Mutating a nanobody against a SnoaL-like protein

A tyrosine stands out in this site on a SnoaL-like domain-containing protein from Actinomycetes. It projects from a helix, with aliphatic side chains and a glycine-proline loop nearby. The binder is a 124-residue nanobody, numbered sequentially rather than by an antibody scheme. Every structure and effect reported here is computed, not measured.

Target sequence: MSNKDVVAGFFAAGEADDVAAAIAHFAEDGVWIAAEGPEPGTTYRKPAMSELLTKLITVRKEYEAKGVKIAYGDLVEAGDKVYLEIVISLDGKVLDRSVDVFTVVDGRIAVKDVYRKA

Starting nanobody: QVQLVESGGGLVQPGGSLRLSCAASGFTLRDYSTGWFRQDPGKEREFVAALRHRGHPQAYADSVKGRFTISRDNAKNTLYLQMNNPKPEDTAVYYCARLDFGMPPYFYEGYDYWGQGTQVTVSS

Predicted starting complex, target first:
Amino acid sequence: MSNKDVVAGFFAAGEADDVAAAIAHFAEDGVWIAAEGPEPGTTYRKPAMSELLTKLITVRKEYEAKGVKIAYGDLVEAGDKVYLEIVISLDGKVLDRSVDVFTVVDGRIAVKDVYRKA
Amino acid sequence: QVQLVESGGGLVQPGGSLRLSCAASGFTLRDYSTGWFRQDPGKEREFVAALRHRGHPQAYADSVKGRFTISRDNAKNTLYLQMNNPKPEDTAVYYCARLDFGMPPYFYEGYDYWGQGTQVTVSS
């Protein structure tokens, strides 16, 4: 199972609204680093990740109900990193662009680091 | 405790000006994207303006572009909305808010921390 497959599994579980399965892709000491917050960003560990992902799924559904589109780019693997570009748009207008950088160690996500275009 | 407290609302005449303030405590404004929304009774909160955590870009609703300016004073940890040339349709309760994790700034669902609001009334 490649590092890219681990990250793809995380997103597939999230798209299925299976928060427990999605978060299980993280190492026990893994972190999810937000684009917001003091350097390097607000950092979430497993219990807080589950709450965060639950909220993100809810908000995503509300956005999609308004016609917002979320476009995921191809996963790009480079060493222990996996990169994903995300573009959020409405009516053809880009609202947000971001890059997720995953660090994968021993088949688990050690870091999910979120960068948002200013 | 994260808190946002709006002030500076009141009655203003069309063509005048008013500046709203939002005092933030429990977090540093520079580290977060923040914004202003407004609401009429019985309606959904409407996006007015947002400022990304690095101060750029500023975003505005089309209805206020060229008239309203969002800014902040990092030393005072205070967000501002300068309302120039207000119109009667700008009458609303104005809220400041902090954008939570990873969301575009244009929709109220992406904001988790809100002030209590300040009323702005533009005389007709």
């Amino acid at each position: 199972m490649s590092n890219k497959d681990v990250v793809a599994g995380f997103f597939a579980a999230g798209e299925a609204d299976d928060v427990a399965a999605a978060i299980a892709h993280f190492a026990e000491d893994g972190v999810w680093i937000a684009a917001e917050g003091p350097e390097p960003g607000t950092t979430y560990r497993k219990p807080a990740m589950s709450e965060l992902l639950t909220k993100l799924i809810t908000v995503r559904k509300e956005y999609e109900a308004k016609g917002v589109k979320i476009a995921y780019g191809d996963l790009v693997e480079a060493g222990d990193k996996v990169y994903l570009e995300i573009v959020i748009s409405l009516d053809g207008k880009v609202l947000d662009r971001s890059v997720d950088v995953f660090t994968v160690v021993d088949g688990r996500i050690a870091v999910k680091d979120v960068y948002r275009k200013a | 405790q994260v808190q946002l407290v709006e002030s500076g609302g009141g009655l203003v005449q069309p063509g005048g000006s008013l500046r709203l303030s939002c005092a933030a405590s429990g977090f540093t404004l520079r580290d977060y994207s923040t914004g202003w929304f407004r609401q009429d009774p019985g309606k959904e909160r409407e996006f007015v303006a947002a400022l990304r955590h690095r101060g750029h870009p500023q975003a505005y609703a089309d209805s206020v572009k060229g008239r309203f300016t969002i800014s902040r004073d990092n030393a005072k940890n205070t967000l501002y909305l300068q309302m120039n040339n207000p119109k009667p349709e700008d009458t609303a309760v104005y809220y400041c808010a902090r954008l939570d994790f990873g969301m575009p700034p244009y929709f109220y669902e992406g904001y988790d921390y809100w002030g209590q609001g300040t009323q702005v009334t533009v005389s007709s």

At the start, the binder's CDR1 lies along the target's Glu36–Pro38 loop, CDR2 reaches target Asp96 and Ala118, and CDR3 covers the surface around that tyrosine, Tyr63. Each round makes one mutation in the best design so far.

Round 1. Following mutation of tyrosine 108 to arginine in CDR3, predicted binding is essentially unchanged. The tyrosine only grazes target Lys66. Arginine puts a like charge near that lysine, apparently at little cost on this edge of the interface. The mutation is not kept.

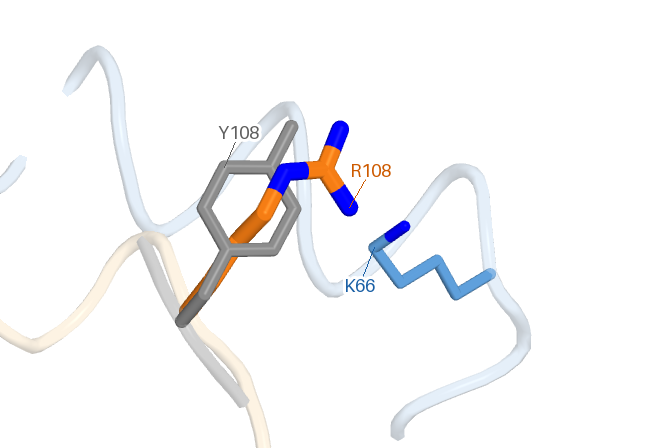
Tyrosine 108 to arginine near target Lys66, with the old side chain gray, the new one orange and target residues blue, as in all close-ups. Throughout, dashed lines are the polar contacts of just the one model drawn; the text goes by what most predictions agree on, which may be fewer bonds.

Round 2. With CDR3 phenylalanine 107 changed to asparagine, the variant is predicted to bind far more weakly than the best design so far. The ring rests against target Tyr63, Lys66, Val68 and Leu95. A small amide probably cannot cover this greasy patch, though the variant cannot be placed reliably enough to show its contacts. Phe107 stays.

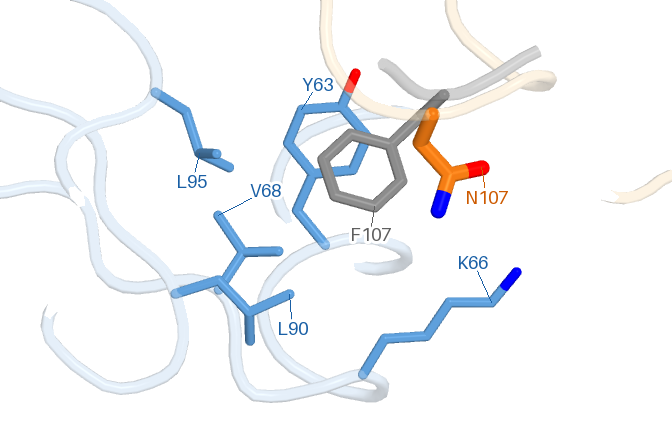
Phenylalanine 107 to asparagine, with target Tyr63, Lys66, Val68 and Leu95.

Round 3. When CDR2 arginine 52 is mutated to threonine, modelled binding declines. Arginine forms a salt bridge with target Asp96, despite lying near the positive target Arg116. Threonine instead touches target Ala118, which binder Pro57 no longer contacts. The lost charge pair is the likely cost, and Arg52 stays.

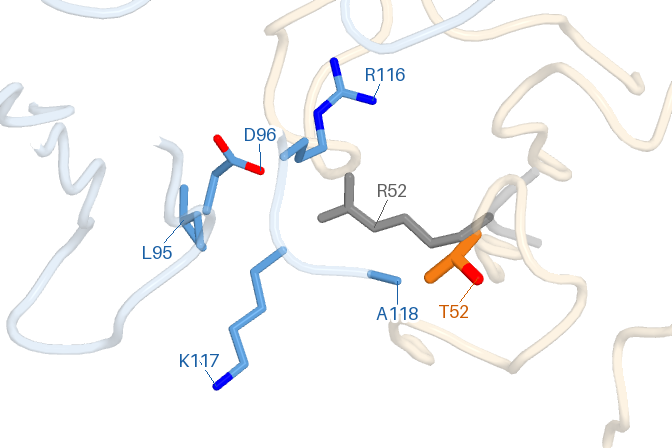
Arginine 52 to threonine, with target Asp96, Arg116 and Ala118.

Round 4. The binder carrying leucine 99 to isoleucine in CDR3 roughly matches the best design so far in predicted binding. Leucine brushes target Glu36 and Arg116, and isoleucine brushes only Glu36. With so little contact, the branching seems unimportant. Leu99 stays.

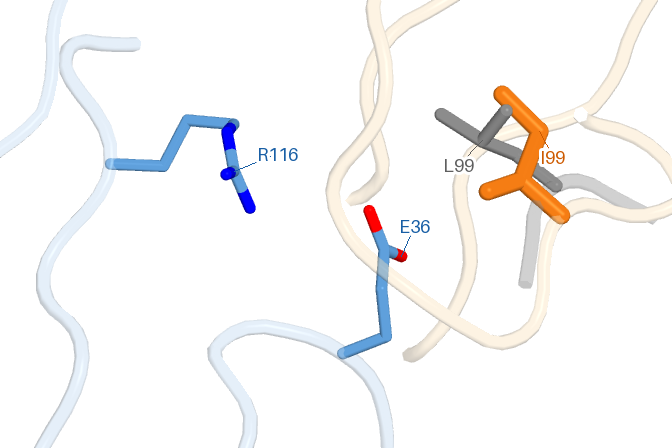
Leucine 99 to isoleucine, with target Glu36 and Arg116.

Round 5. The proline 57 to tyrosine variant is expected to bind about as well as the best design so far. Either CDR2 residue leans on target Ala118, so the larger ring finds no new partner. Binder Arg52 gains contact with target Arg116, without evident benefit. Pro57 stays.

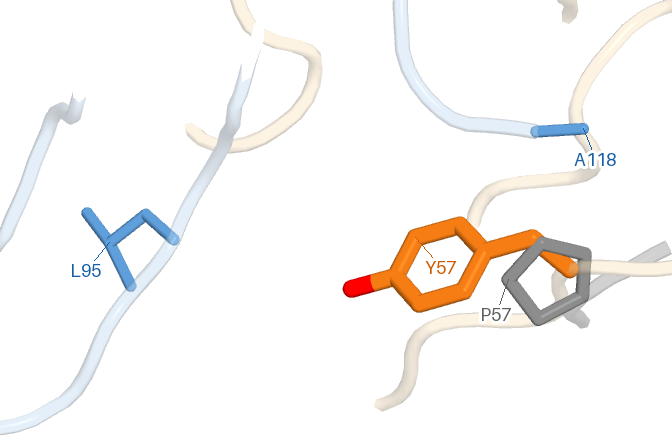
Proline 57 to tyrosine, with target Leu95 and Ala118.

Round 6. Mutating CDR3 phenylalanine 101 to histidine reduces predicted affinity. Phenylalanine sits against the target's helical Leu52 and Leu56. The more polar histidine lies instead by target Ala34, Glu36 and Thr42, hydrogen bonding to the threonine. That bond apparently fails to repay the lost hydrophobic contact, and Phe101 stays.

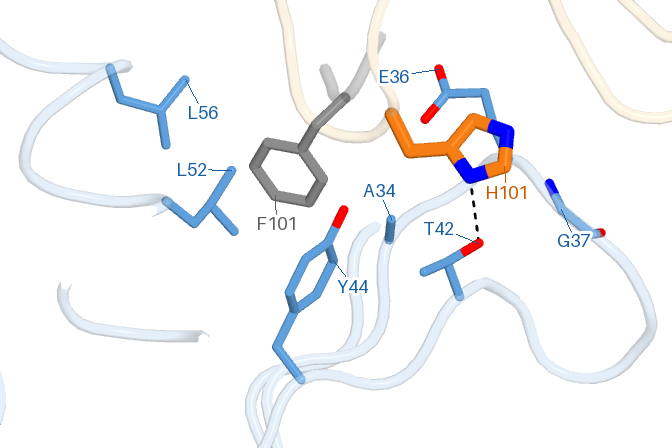
Phenylalanine 101 to histidine, with target Ala34, Glu36, Thr42, Leu52 and Leu56.

Round 7. Following mutation of CDR1 tyrosine 32 to arginine, the complex shows severely impaired binding in the prediction. Tyrosine lies along target Glu36, Gly37 and Pro38, and a flat ring plausibly suits this loop better than a flexible, charged chain. The variant's placement is too uncertain to confirm that reading. Tyr32 stays.

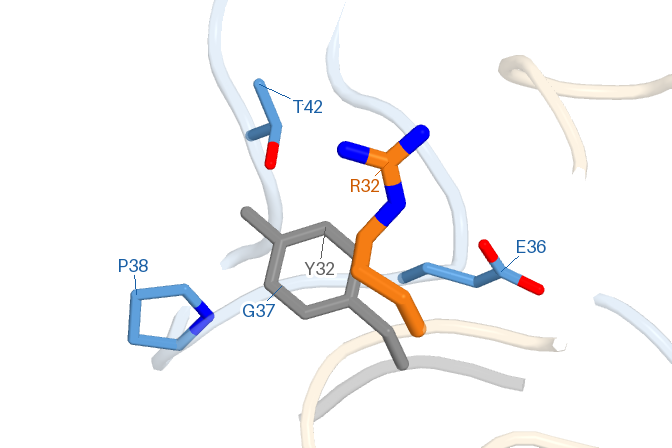
Tyrosine 32 to arginine, with target Glu36, Gly37 and Pro38.

Round 8. With phenylalanine 107 changed to alanine, computed binding is much weaker. Again, no dependable arrangement of the complex emerges. Alanine is nonpolar yet fares like asparagine, which suggests that the patch between target Tyr63 and Leu95 needs the ring's bulk. Phe107 stays.

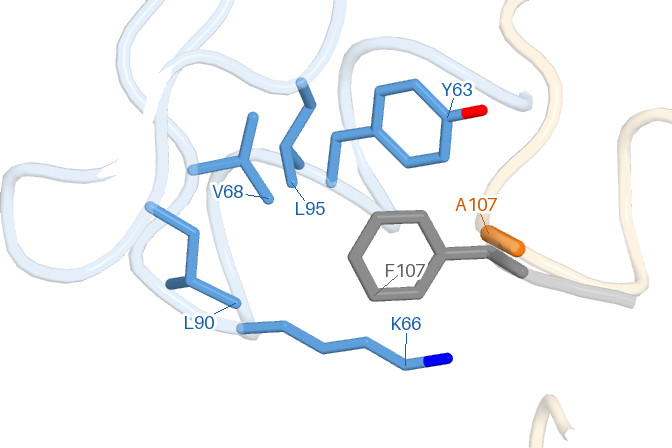
Phenylalanine 107 to alanine, with target Tyr63, Lys66, Val68 and Leu95.

Round 9. When CDR3 tyrosine 106 is mutated to phenylalanine, predicted binding holds steady. Both rings rest on target Leu95, so the hydroxyl appears dispensable. Tyr106 stays.

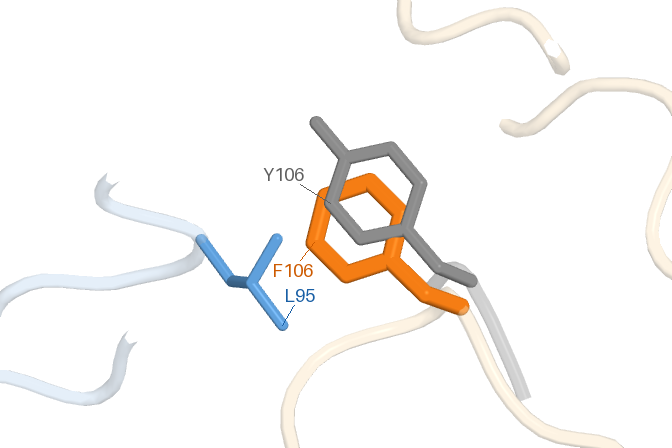
Tyrosine 106 to phenylalanine, with target Leu95.

Round 10. The binder carrying methionine 103 to glycine in CDR3 outperforms the best design so far in predicted binding. Methionine contacts target Leu56, Val59 and Tyr63, whereas glycine merely skims target Asp96 and Arg116. Elsewhere, binder Tyr32 gains a hydrogen bond to target Thr42. Lost hydrophobic contact does not explain a gain, but glycine's small size and backbone freedom may let the loop settle more comfortably. Gly103 is carried forward.

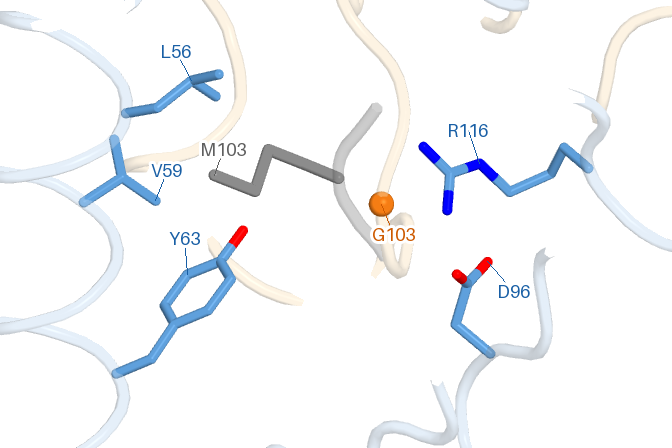
Methionine 103 to glycine, with target Leu56, Val59, Tyr63, Asp96 and Arg116.

Round 11. The glycine 102 to isoleucine variant is expected to bind less tightly than the best design so far. This CDR3 glycine lightly meets target Glu36 and Arg116. Isoleucine presses against target Ala35, Val114 and Arg116, and a hydrogen bond from binder His53 to target Glu36 disappears. The added bulk may crowd or stiffen the loop. Gly102 stays.

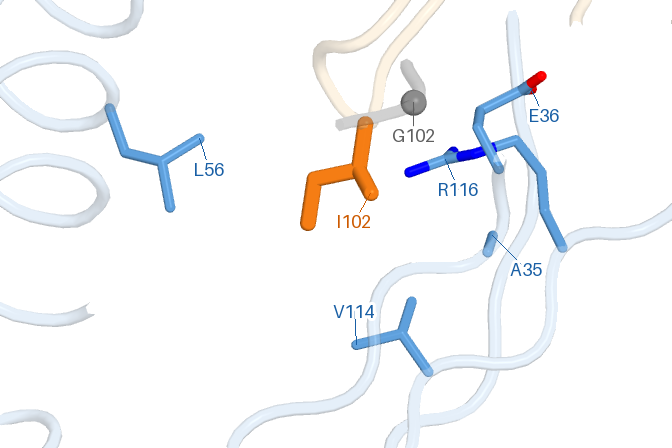
Glycine 102 to isoleucine, with target Ala35, Glu36, Val114 and Arg116.

Round 12. Mutating glycine 103 to leucine lowers predicted affinity. Leucine recovers methionine's contacts with target Leu56 and Val59, and the binder's Gly102 backbone bonds to target Arg116. However, binder Pro104 loses target Leu95, and the His53 bond to target Glu36 goes. A side chain here may unseat its neighbours, so Gly103 remains the better fit and stays.

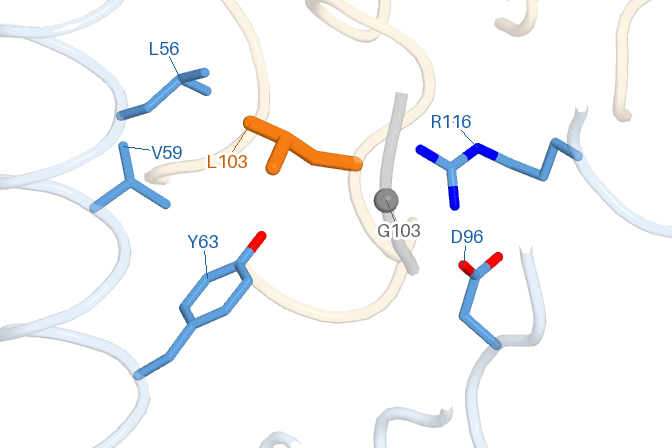
Glycine 103 to leucine, with target Leu56, Val59, Asp96 and Arg116.

Round 13. Following mutation of CDR1 aspartate 31 to asparagine, modelled binding is about the same. Both residues touch target Gly37 and Pro38 and make a backbone-to-backbone hydrogen bond with Gly37. That bond needs no side-chain charge, which probably explains the tolerance. Asp31 stays.

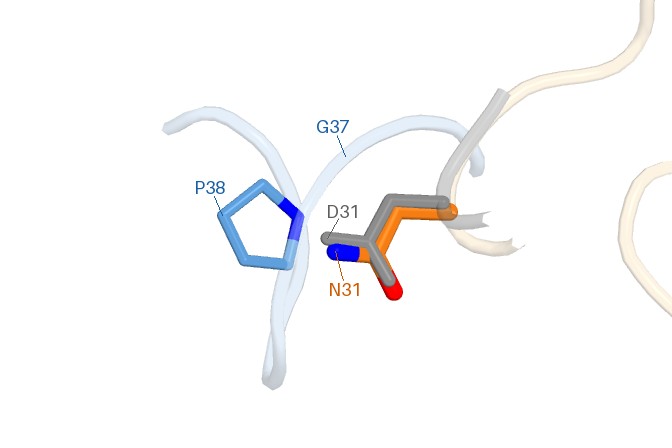
Aspartate 31 to asparagine, with target Gly37 and Pro38.

Round 14. With CDR1 serine 33 changed to threonine, the variant is predicted to bind more tightly than the best design so far. Both residues hydrogen bond to target Glu36 through backbone and side chain. The contacts do not explain the gain, though the extra methyl may steady the hydroxyl. Binder His53 loses its bond to Glu36 here too, so that loss alone is unlikely to explain rounds 11 and 12. Thr33 is carried forward.

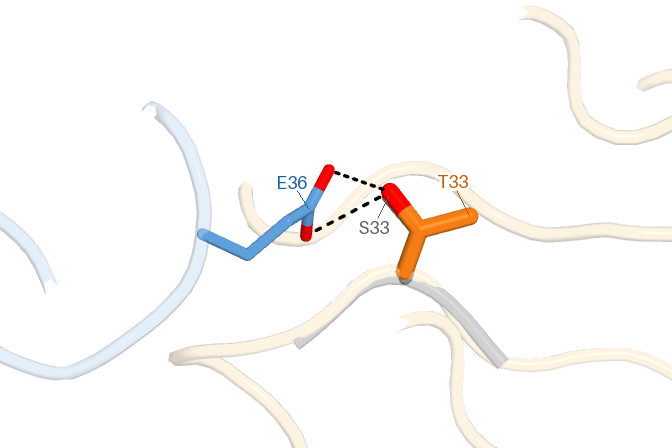
Serine 33 to threonine, with target Glu36.

Round 15. When CDR3 proline 104 is mutated to valine, predicted binding falls sharply. Proline nestles among target Tyr63, Ile88, Leu95 and Asp96. Valine gives up Asp96 but keeps the others and adds a backbone hydrogen bond to Tyr63. Farther away, binder Asp100 gains a salt bridge with target Lys55, while binder Tyr32 loses target Pro38 and binder Phe101 shifts. These scattered changes suggest that proline's rigid ring sets the loop's shape. Pro104 stays.

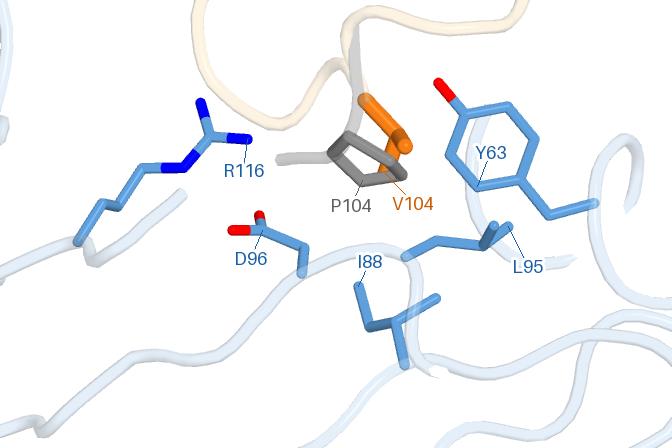
Proline 104 to valine, with target Tyr63, Ile88, Leu95 and Asp96.

Round 16. The binder carrying glycine 103 to valine falls far short of the best design so far in predicted binding. Valine adds contact with target Tyr63 and a backbone hydrogen bond to target Arg116, and the binder's Pro104 backbone bonds to Tyr63. These additions do not account for the drop. Branching close to the backbone may strain the loop more than methionine or leucine does. Gly103 stays.

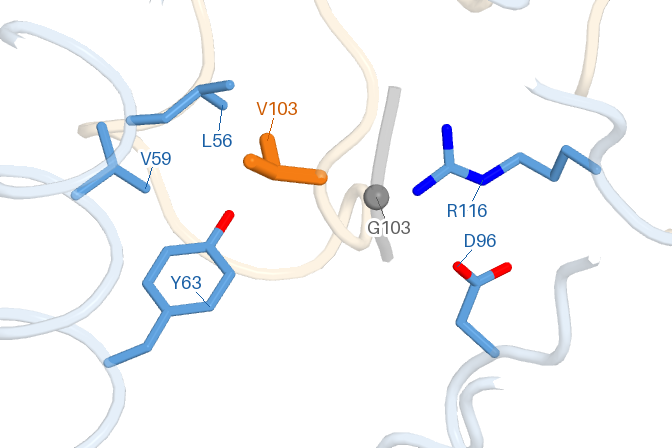
Glycine 103 to valine, with target Tyr63, Asp96 and Arg116.

Round 17. The phenylalanine 101 to isoleucine variant is expected to bind about as well as the best design so far. Phenylalanine now contacts target Leu52, Lys55 and Leu56, and isoleucine keeps these and adds target Val59. Taken with the histidine result, this suggests that hydrophobicity matters here more than a ring. Phe101 stays.

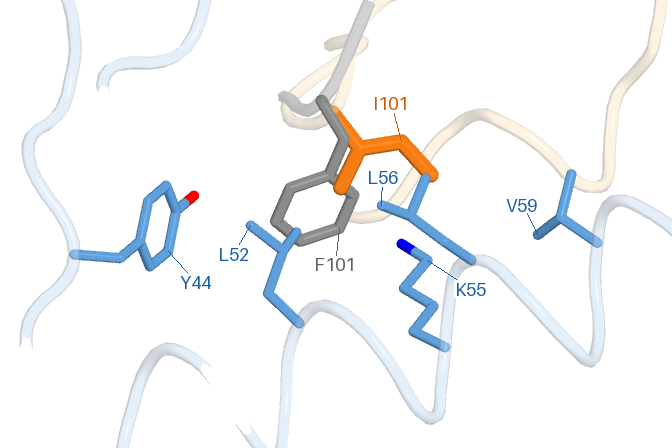
Phenylalanine 101 to isoleucine, with target Leu52, Lys55, Leu56 and Val59.

The best design overall combines methionine 103 to glycine with serine 33 to threonine. It is predicted to bind far better than the starting nanobody, and its interface is modelled with confidence.

Final nanobody: QVQLVESGGGLVQPGGSLRLSCAASGFTLRDYTTGWFRQDPGKEREFVAALRHRGHPQAYADSVKGRFTISRDNAKNTLYLQMNNPKPEDTAVYYCARLDFGGPPYFYEGYDYWGQGTQVTVSS

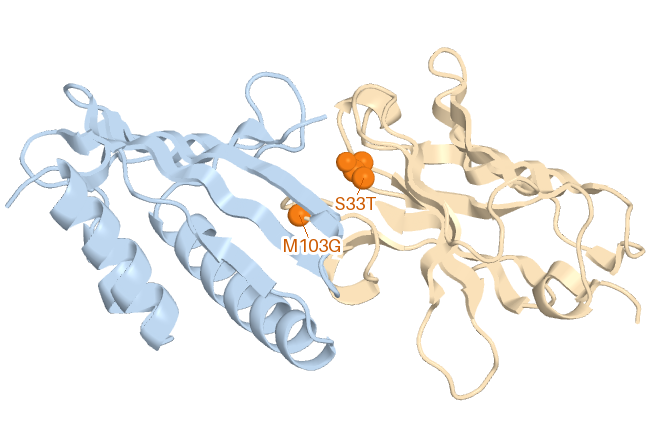
The whole final complex, with the target pale blue, the binder pale orange and the side chains that differ from the start as orange spheres.

Against this target, the predictions favor a CDR3 with a large hydrophobic ring at 107 and proline at 104, both by target Tyr63 and Leu95. They also favor a hydrophobic residue at 101 against target Leu52 and Leu56, and glycines at 102 and 103. Along the target's Glu36–Pro38 loop they prefer binder Tyr32, and threonine over serine at 33, while binder Arg52 pairs with target Asp96. Salt bridges from binder Glu44 and Glu109 to target Lys66, and from binder Asp112 to target Lys55, persist but are untested. Binder positions 31, 57, 99, 106 and 108 tolerate the mutations tried. The predictions argue against shrinking 107, making 101 polar, replacing Tyr32, Arg52 or Pro104, and adding bulk at 102 or 103, even when it brings new contacts.